The starting design was a 72-residue minibinder modelled against FlaR, a DNA topology modulation protein from Pediococcus argentinicus. Nothing here was measured: the structures were computed, and each mutation's effect was inferred from the predicted interface.

Target sequence: MVIVKVSIVGPVASGKTTIAYQLSVEKNVKMTGIDELVWIRQKSKPDIRRSHQQRIENIDIATAESQWIIEGTQVRLILESDLIEKSDYVFILKPNRMVVYYRILKRFLSQTIGLDKRNIYKPKLSELKNYYRWANKFYDNEFEMLYKMIPRSKTTILTGRNAQKNMVLIREIINK

Starting binder: QRRRFLLMLNDPNSEQGKLFRKLLSDDDDDDDDDPNSADDSSSSSSSGDEDFTESDLNAIKQMVKAGDEDFD

Predicted structure:
């Protein structure tokens, strides 16, 4: 529990938020999702996407703390920022692609059932297609880009799907 | 230890496999590099977007059921 500047990177539905949250609780360190740094959330209106420069500045602010946990899917933004350079540990979550495909559907179905009972939201095919496009981009392209550019001395690739088993490995690495 | 989810997705003649290939079809020219940075013209505001049919939703339910058995 000496050094906690941790980046957790992975595709949608990889379990990165669950792991980041659990580590945040165990270490008593603030976690930040890159989504929160990219988007301004609005009530009953579409979210507003911050400019590229504002996203970089927000990452700089988040990493200026003495300890932090940052998780995200945005590989290009991550590589264009100082995030990896400032990290003590980088964890890349890369479960089997079929696990991600399954979890995308499960999440979608869960949301649809909950919203359908309230008659608030109708699911759209294009939304689900976007999740698959983004997942495929990670597996077909972005993981290799990330792997080539990140220093291996601070990087661990976690291919298991089980969050608790991944946490065991993470604890072993951080608490050395 | 069966891979029911994978077999279902790869079946070209099942409703599940047909739906999955439709989900992967690349009909759009959207080059968005960032899943959370979709330009403010995001797909959530697109007109003419397709709704899921009852048959599609049932296929999704069956795929999730298979994945529950395979992946927990």
């Amino acid at each position: 529990m000496v050094i906690v500047k941790v980046s957790i990177v992975g595709p949608v539905a990889s379990g990165k938020t669950t792991i980041a949250y659990q580590l945040s609780v165990e270490k008593n360190v603030k976690m930040t999702g890159i989504d929160e740094l990219v988007w301004i959330r609005q009530k009953s209106k579409p979210d507003i996407r911050r400019s590229h420069q504002q996203r970089i500045e927000n990452i700089d602010i988040a990493t200026a703390e003495s300890q932090w946990i940052i998780e995200g899917t945005q590989v290009r933004l991550i590589l264009e920022s100082d995030l990896i350079e400032k990290s003590d540990y980088v964890f890349i979550l890369k479960p089997n692609r079929m696990v991600v495909y399954y979890r995308i559907l499960k999440r979608f179905l869960s949301q649809t059932i909950g919203l359908d009972k309230r008659n608030i939201y109708k699911p759209k095919l294009s939304e689900l297609k976007n999740y698959y496009r983004w997942a495929n981009k990670f597996y077909d392209n972005e993981f290799e880009m990330l792997y080539k550019m990140i220093p291996r001395s601070k990087t661990t690739i976690l291919t298991g799907r089980n969050a608790q088993k991944n946490m065991v490995l993470i604890r072993e690495i951080i608490n050395k | 230890q069966r891979r029911r989810f994978l077999l279902m997705l790869n079946d070209p003649n099942s409703e599940q496999g047909k739906l999955f290939r439709k989900l992967l079809s690349d009909d759009d020219d959207d080059d968005d590099d960032d899943p959370n940075s979709a330009d403010d013209s995001s797909s959530s505001s697109s007109s003419g977007d397709e709704d899921f049919t009852e048959s599609d939703l049932n296929a999704i339910k069956q795929m999730v059921k298979a994945g529950d058995e395979d992946f927990d």

The binder's three helices gathered around a largely hydrophobic, helical face of FlaR. Phe5 in the first helix lay against the target's Tyr101, Tyr102 and Leu105. Phe20 and Leu23 in the second met target Tyr132, while Ile60 and Val64 in the third covered target Leu105 and Leu109. A long loop rich in aspartate and serine joined the last two helices, pairing with FlaR's lysines and arginines along the way.

## Trial 1: Ile60→Leu

The takeaway for Ile60→Leu was that predicted binding deteriorated. From the third helix, isoleucine had rested on the target's Leu105, Phe108 and Leu109, whereas leucine reached only Leu128. The two side chains are the same size, but leucine branches one carbon farther from the backbone, which probably put its bulk in a less useful place. The starting design remained the current lead.

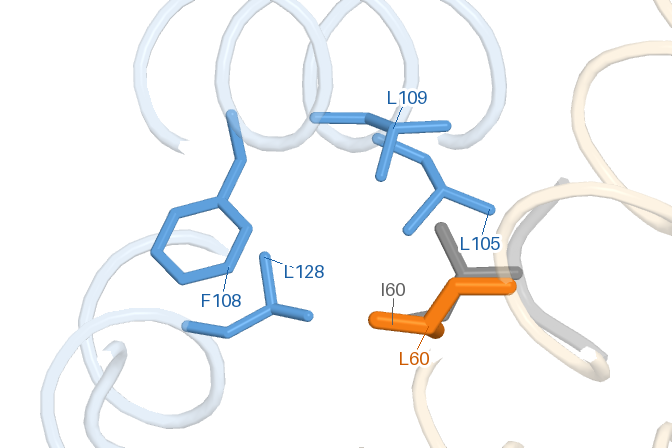
Ile60→Leu, with the old side chain in gray, the new one in orange, and the target's Leu105, Phe108, Leu109 and Leu128 in blue. The close-ups each come from a single predicted structure, whose polar contacts are dashed; the discussion ignores those that don't recur across predictions.

## Trial 2: Leu6→Met + Ala38→Pro + Phe52→Leu

The Leu6→Met + Ala38→Pro + Phe52→Leu variant was predicted to bind better than the current lead. In the loop, Leu52 gave up phenylalanine's contact with target Leu128 but kept Phe108, Pro123, Lys124 and Leu125, and added a hydrogen bond between its backbone and that of Pro123. The binder's Leu57 also settled against that proline. A smaller side chain may have let the loop draw closer.

Neither Met6, replacing a first-helix leucine that had touched target Met98, nor Pro38 in the loop held a steady contact. No single mutation could be credited, and all three were carried forward in the new lead.

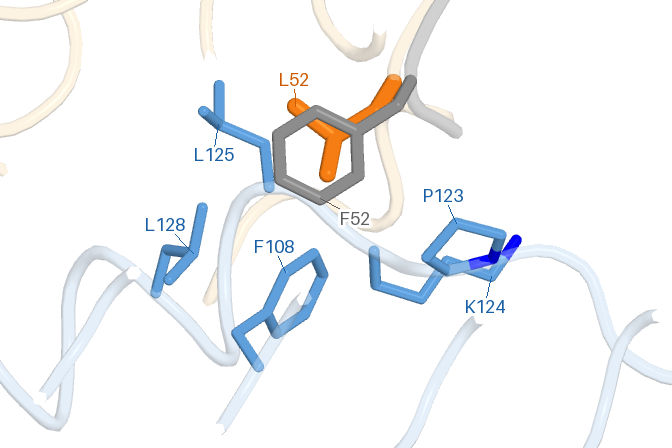
Phe52→Leu among the target's Phe108, Pro123, Lys124, Leu125 and Leu128.

## Trial 3: Gly67→Tyr

Set against the current lead, Gly67→Tyr fell far short in predicted binding. Glycine in the third helix had only grazed target Tyr102; tyrosine leaned on it and hydrogen-bonded to Arg161. Elsewhere, binder Val64 traded target Lys106 for Tyr102, binder Phe5 lost Leu105, and binder Leu57 lost Pro123. The large ring may have crowded this spot and disturbed the seating of the helices. It was not kept.

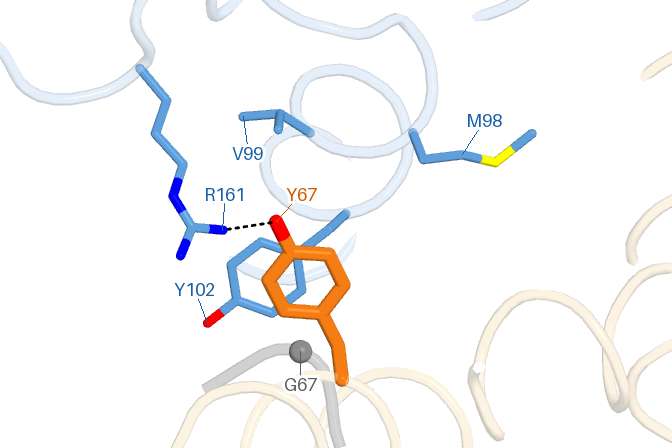
Gly67→Tyr beside the target's Met98, Val99, Tyr102 and Arg161.

## Trial 4: Leu23→Asp

With Leu23→Asp, predicted binding deteriorated sharply. Leucine in the second helix had nestled among the target's Leu125, Leu128 and Tyr132. The aspartate variant could not be placed reliably on FlaR, so its contacts were unknown. A likely cause was the cost of stripping water from a charged group in a hydrophobic patch, on top of the lost packing. The current lead kept Leu23.

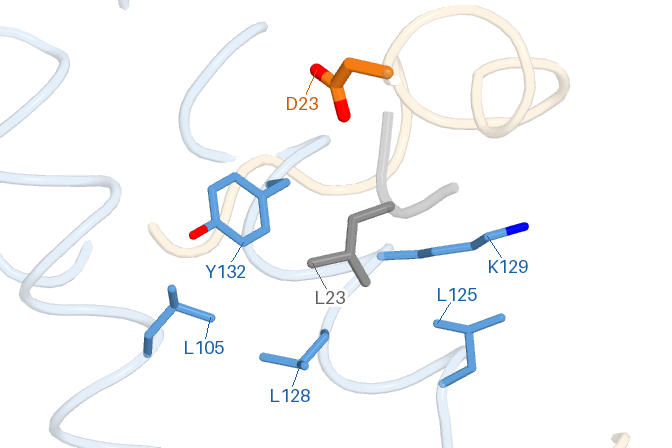
Leu23→Asp, with the variant laid onto the earlier pose, near the target's Leu125, Leu128 and Tyr132.

## Trial 5: Gly48→Asp

The Gly48→Asp variant was expected to bind about as well as the current lead. This loop glycine had no stable partner, and aspartate merely brushed target Ser126. An extra negative charge apparently offered little without a positive one to pair with, and the lead was unchanged.

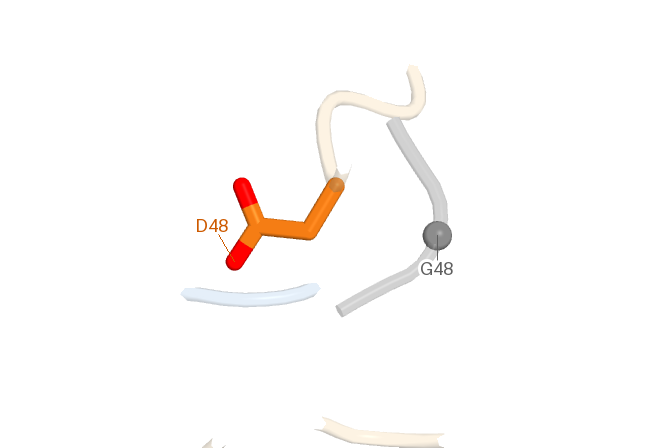
Gly48→Asp, with the old binder laid onto the new pose and no target residue near enough to draw.

## Trial 6: Asn36→Gly + Gly48→Asp + Ile60→Leu

The combination Asn36→Gly + Gly48→Asp + Ile60→Leu underperformed the current lead in the prediction. Loop position 36 exchanged a faint contact with target Gln74 for faint ones with Trp39 and Trp134, and Asp48 found no lasting partner. Leu60 held target Leu105 and Phe108 this time, but again lost Leu109 and picked up Leu128. Binder Asp33 gained a salt bridge to target Arg133, while binder Leu52 and Leu57 slipped off Lys124 and Pro123, respectively.

Given the first trial, Leu60 was the natural suspect, although a more flexible Gly36 could have contributed. None of the three was retained.

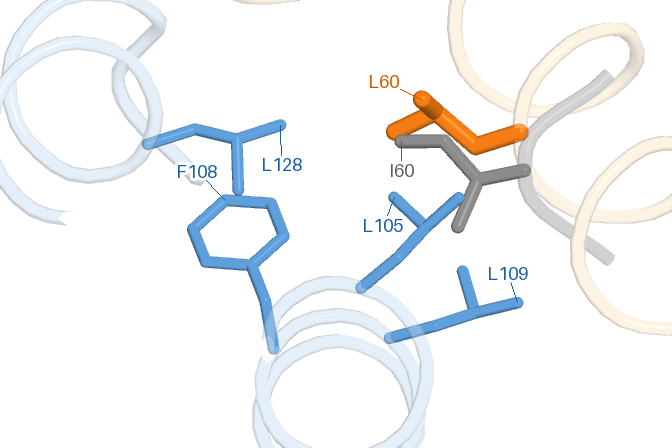
Ile60→Leu with the target's Leu105, Phe108, Leu109 and Leu128.

## Trial 7: Asp33→Ala

For Asp33→Ala, predicted binding held steady. In the current lead this loop aspartate only skimmed target Arg49, and alanine did the same to Trp134. Binder Asp30 came to rest on target Arg133, while binder Leu57 left Pro123. The charge at position 33 seemed dispensable, but removing it brought no gain, so Asp33 stayed.

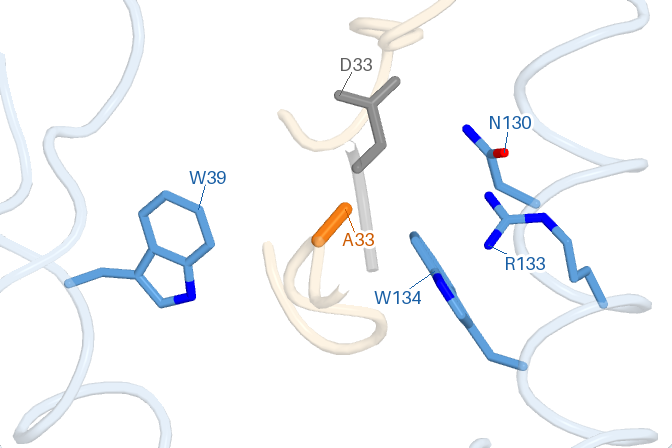
Asp33→Ala near the target's Trp39, Asn130, Arg133 and Trp134.

## Trial 8: Met6→Glu

The Met6→Glu variant and the current lead were modelled as binding about equally. Methionine had made no consistent contact, whereas glutamate lay against target Met98. This first-helix position probably sat at the rim of the interface, where glutamate's carbons could touch the target while its charge stayed in water. The lead kept Met6.

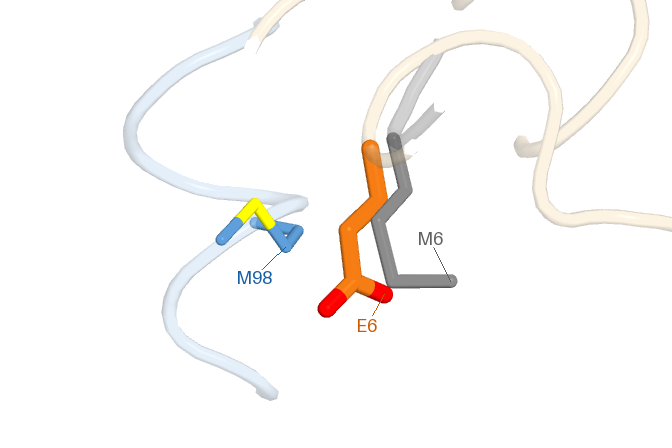
Met6→Glu next to the target's Met98.

## Trial 9: Asp72→Asn

In predicted binding, Asp72→Asn matched the current lead. The binder's last residue had formed a hydrogen bond with target Tyr102 and a salt bridge with Lys106. Neutral asparagine preserved only the hydrogen bond, and binder Leu57 again left target Pro123. A salt bridge at a chain end, probably exposed to water, appeared to be worth little. The mutation was set aside.

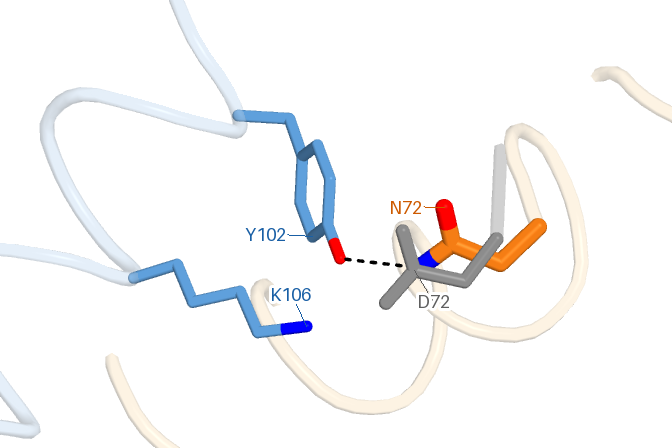
Asp72→Asn with the target's Tyr102 and Lys106.

## Trial 10: Phe5→Tyr + Asp27→Thr + Asn36→His

The result for Phe5→Tyr + Asp27→Thr + Asn36→His was a large drop in predicted binding. Tyr5 kept target Met98 and Tyr102 and hydrogen-bonded to the latter's backbone, but lost Tyr101 and Leu105. In the loop, Thr27 forfeited the salt bridge to target Lys129. His36 engaged far more than asparagine had, touching target Trp39 and hydrogen-bonding to Arg41 and Asp47.

The binder also shifted, its Pro35 gaining a backbone hydrogen bond to target Trp39 as its Leu23 left Leu125 and its Leu52 left Pro123. The new polar contacts may have been poor compensation for disturbed hydrophobic packing, though the blame could not be pinned on one mutation. All three were dropped.

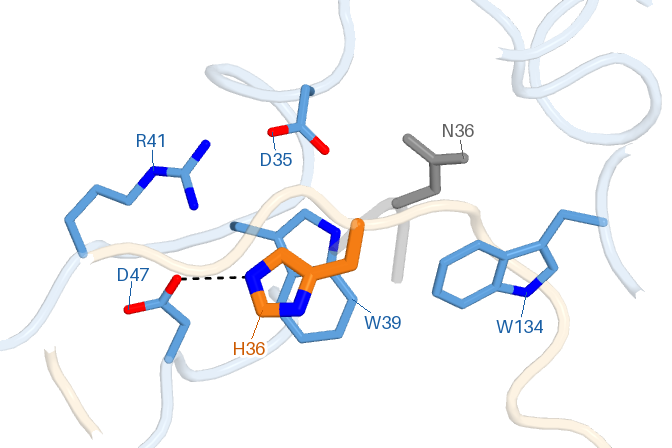
Asn36→His, with the old binder laid onto the new pose, near the target's Trp39, Arg41 and Asp47.

## Trial 11: Ser37→Tyr + Asp51→Pro + Leu57→Ile

The Ser37→Tyr + Asp51→Pro + Leu57→Ile variant was predicted to bind much like the current lead. Where the loop serine had grazed target Arg49, tyrosine reached Arg76 and hydrogen-bonded to Glu80. Pro51 stayed against target Lys122 but lacked the salt bridge to Lys124. In the third helix, Ile57 only brushed target Phe108 and Pro123, loosening leucine's hold on that proline. Gains and losses may have cancelled, or each may have been small, and the lead stood.

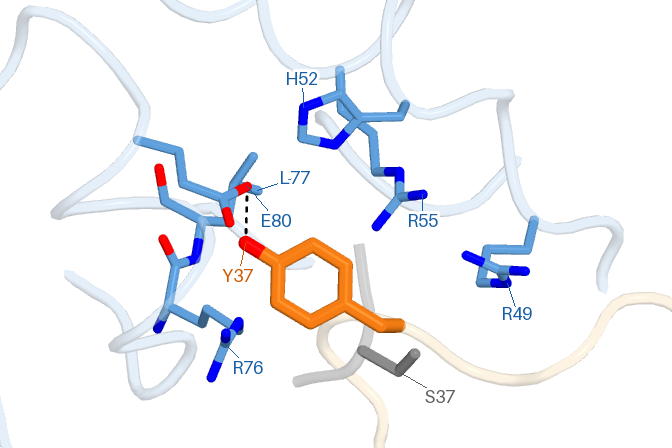
Ser37→Tyr with target residues including Arg49, Arg76 and Glu80.

## Trial 12: Glu50→Lys

With Glu50→Lys, computed binding held steady despite the reversed charge. This loop residue kept its backbone hydrogen bond to target Leu125, a bond that needs no particular side chain, which may explain the tolerance. Binder positions 23 and 50 both lost their packing against Leu125, and binder Leu52 lost its Lys124 contact and its hydrogen bond to Pro123, all without evident cost. Glu50 remained in the lead.

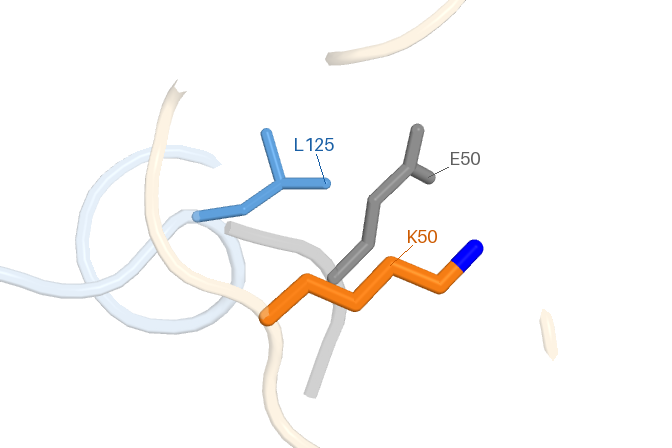
Glu50→Lys beside the target's Leu125.

## Trial 13: Leu9→Ile

Leu9→Ile outperformed the current lead in predicted binding. Both side chains made only glancing contact from the first helix with the target's Met98 and Tyr101, and the one other change was that binder Leu57 left target Pro123. The contacts did not explain the gain. Ile9 was carried forward in the new lead.

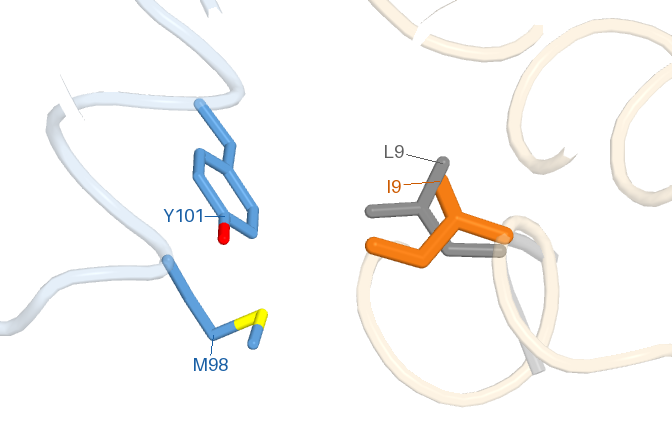
Leu9→Ile near the target's Met98 and Tyr101.

## Trial 14: Met6→Glu + Asp27→Leu + Ser37→Asp

The Met6→Glu + Asp27→Leu + Ser37→Asp variant was expected to bind about as well as the current lead. Glu6 touched target Met98, as methionine did in this lead. Leu27 replaced the salt bridge to target Lys129 with packing against the same residue, and Asp37 traded light contact with target Trp39 and Trp134 for light contact with Arg49.

The pose moved, bringing binder Phe5 onto Met98 and binder Asp40 into a salt bridge with Arg133, while binder Asp51 came off Lys122. These exchanges may have balanced out, and none of the mutations was adopted.

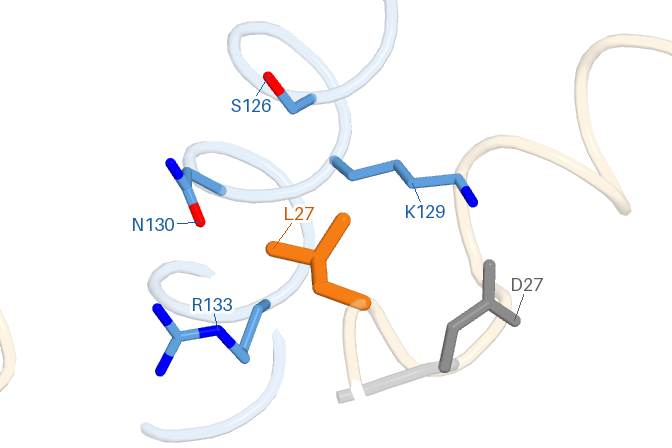
Asp27→Leu with the target's Ser126, Lys129, Asn130 and Arg133.

## Trial 15: Ser37→Asp

On its own, Ser37→Asp matched the current lead in the prediction. Serine had skimmed the target's Trp39 and Trp134, while aspartate approached Arg49 and Arg55 without forming a salt bridge. Such loose proximity between opposite charges apparently added little, and Ser37 stayed.

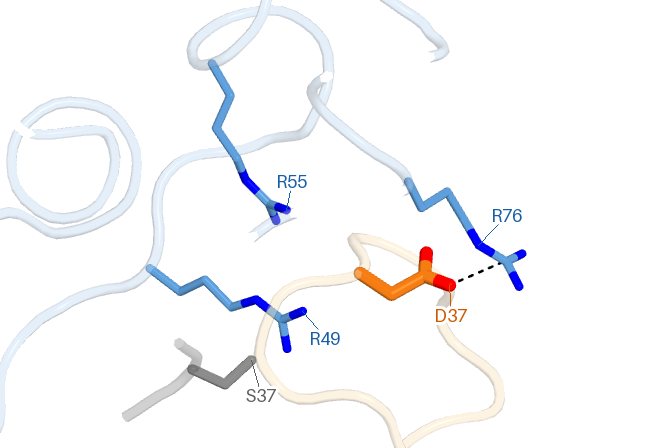
Ser37→Asp, with the old binder laid onto the new pose, near the target's Arg49, Arg55 and Arg76.

## What the predictions favored

The best design overall came from trial 13. It carried Leu6→Met + Leu9→Ile + Ala38→Pro + Phe52→Leu and had a confidently modelled interface, with better predicted binding than the start.

Final binder: QRRRFMLMINDPNSEQGKLFRKLLSDDDDDDDDDPNSPDDSSSSSSSGDEDLTESDLNAIKQMVKAGDEDFD

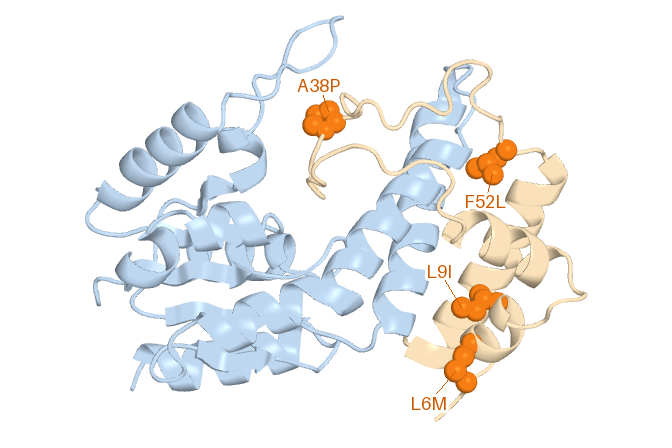
The final complex, with the target in pale blue, the binder in pale orange, and side chains that differ from the start as orange spheres.

The predictions favored well-fitted nonpolar side chains over FlaR's Tyr101, Tyr102, Leu105, Phe108, Leu109, Leu125, Leu128 and Tyr132. On the binder, that meant aromatic rings at positions 5, 20 and 71 and aliphatic side chains at 23, 52, 60 and 64. Single mutations supported Leu23 over aspartate, isoleucine over leucine at both 9 and 60, and tiny Gly67 over tyrosine. Leu52 was favored only together with Met6 and Pro38, Phe5 was changed only in a group, and the case for positions 20, 64 and 71 rested on contacts alone.

Binder positions 6, 33, 37, 48, 50 and 72 accepted changes of charge with little predicted effect. What the predictions argued against was a charge in the hydrophobic patch at 23, a bulky ring at 67, and new hydrogen bonds gained at the expense of packing around the target's Leu105.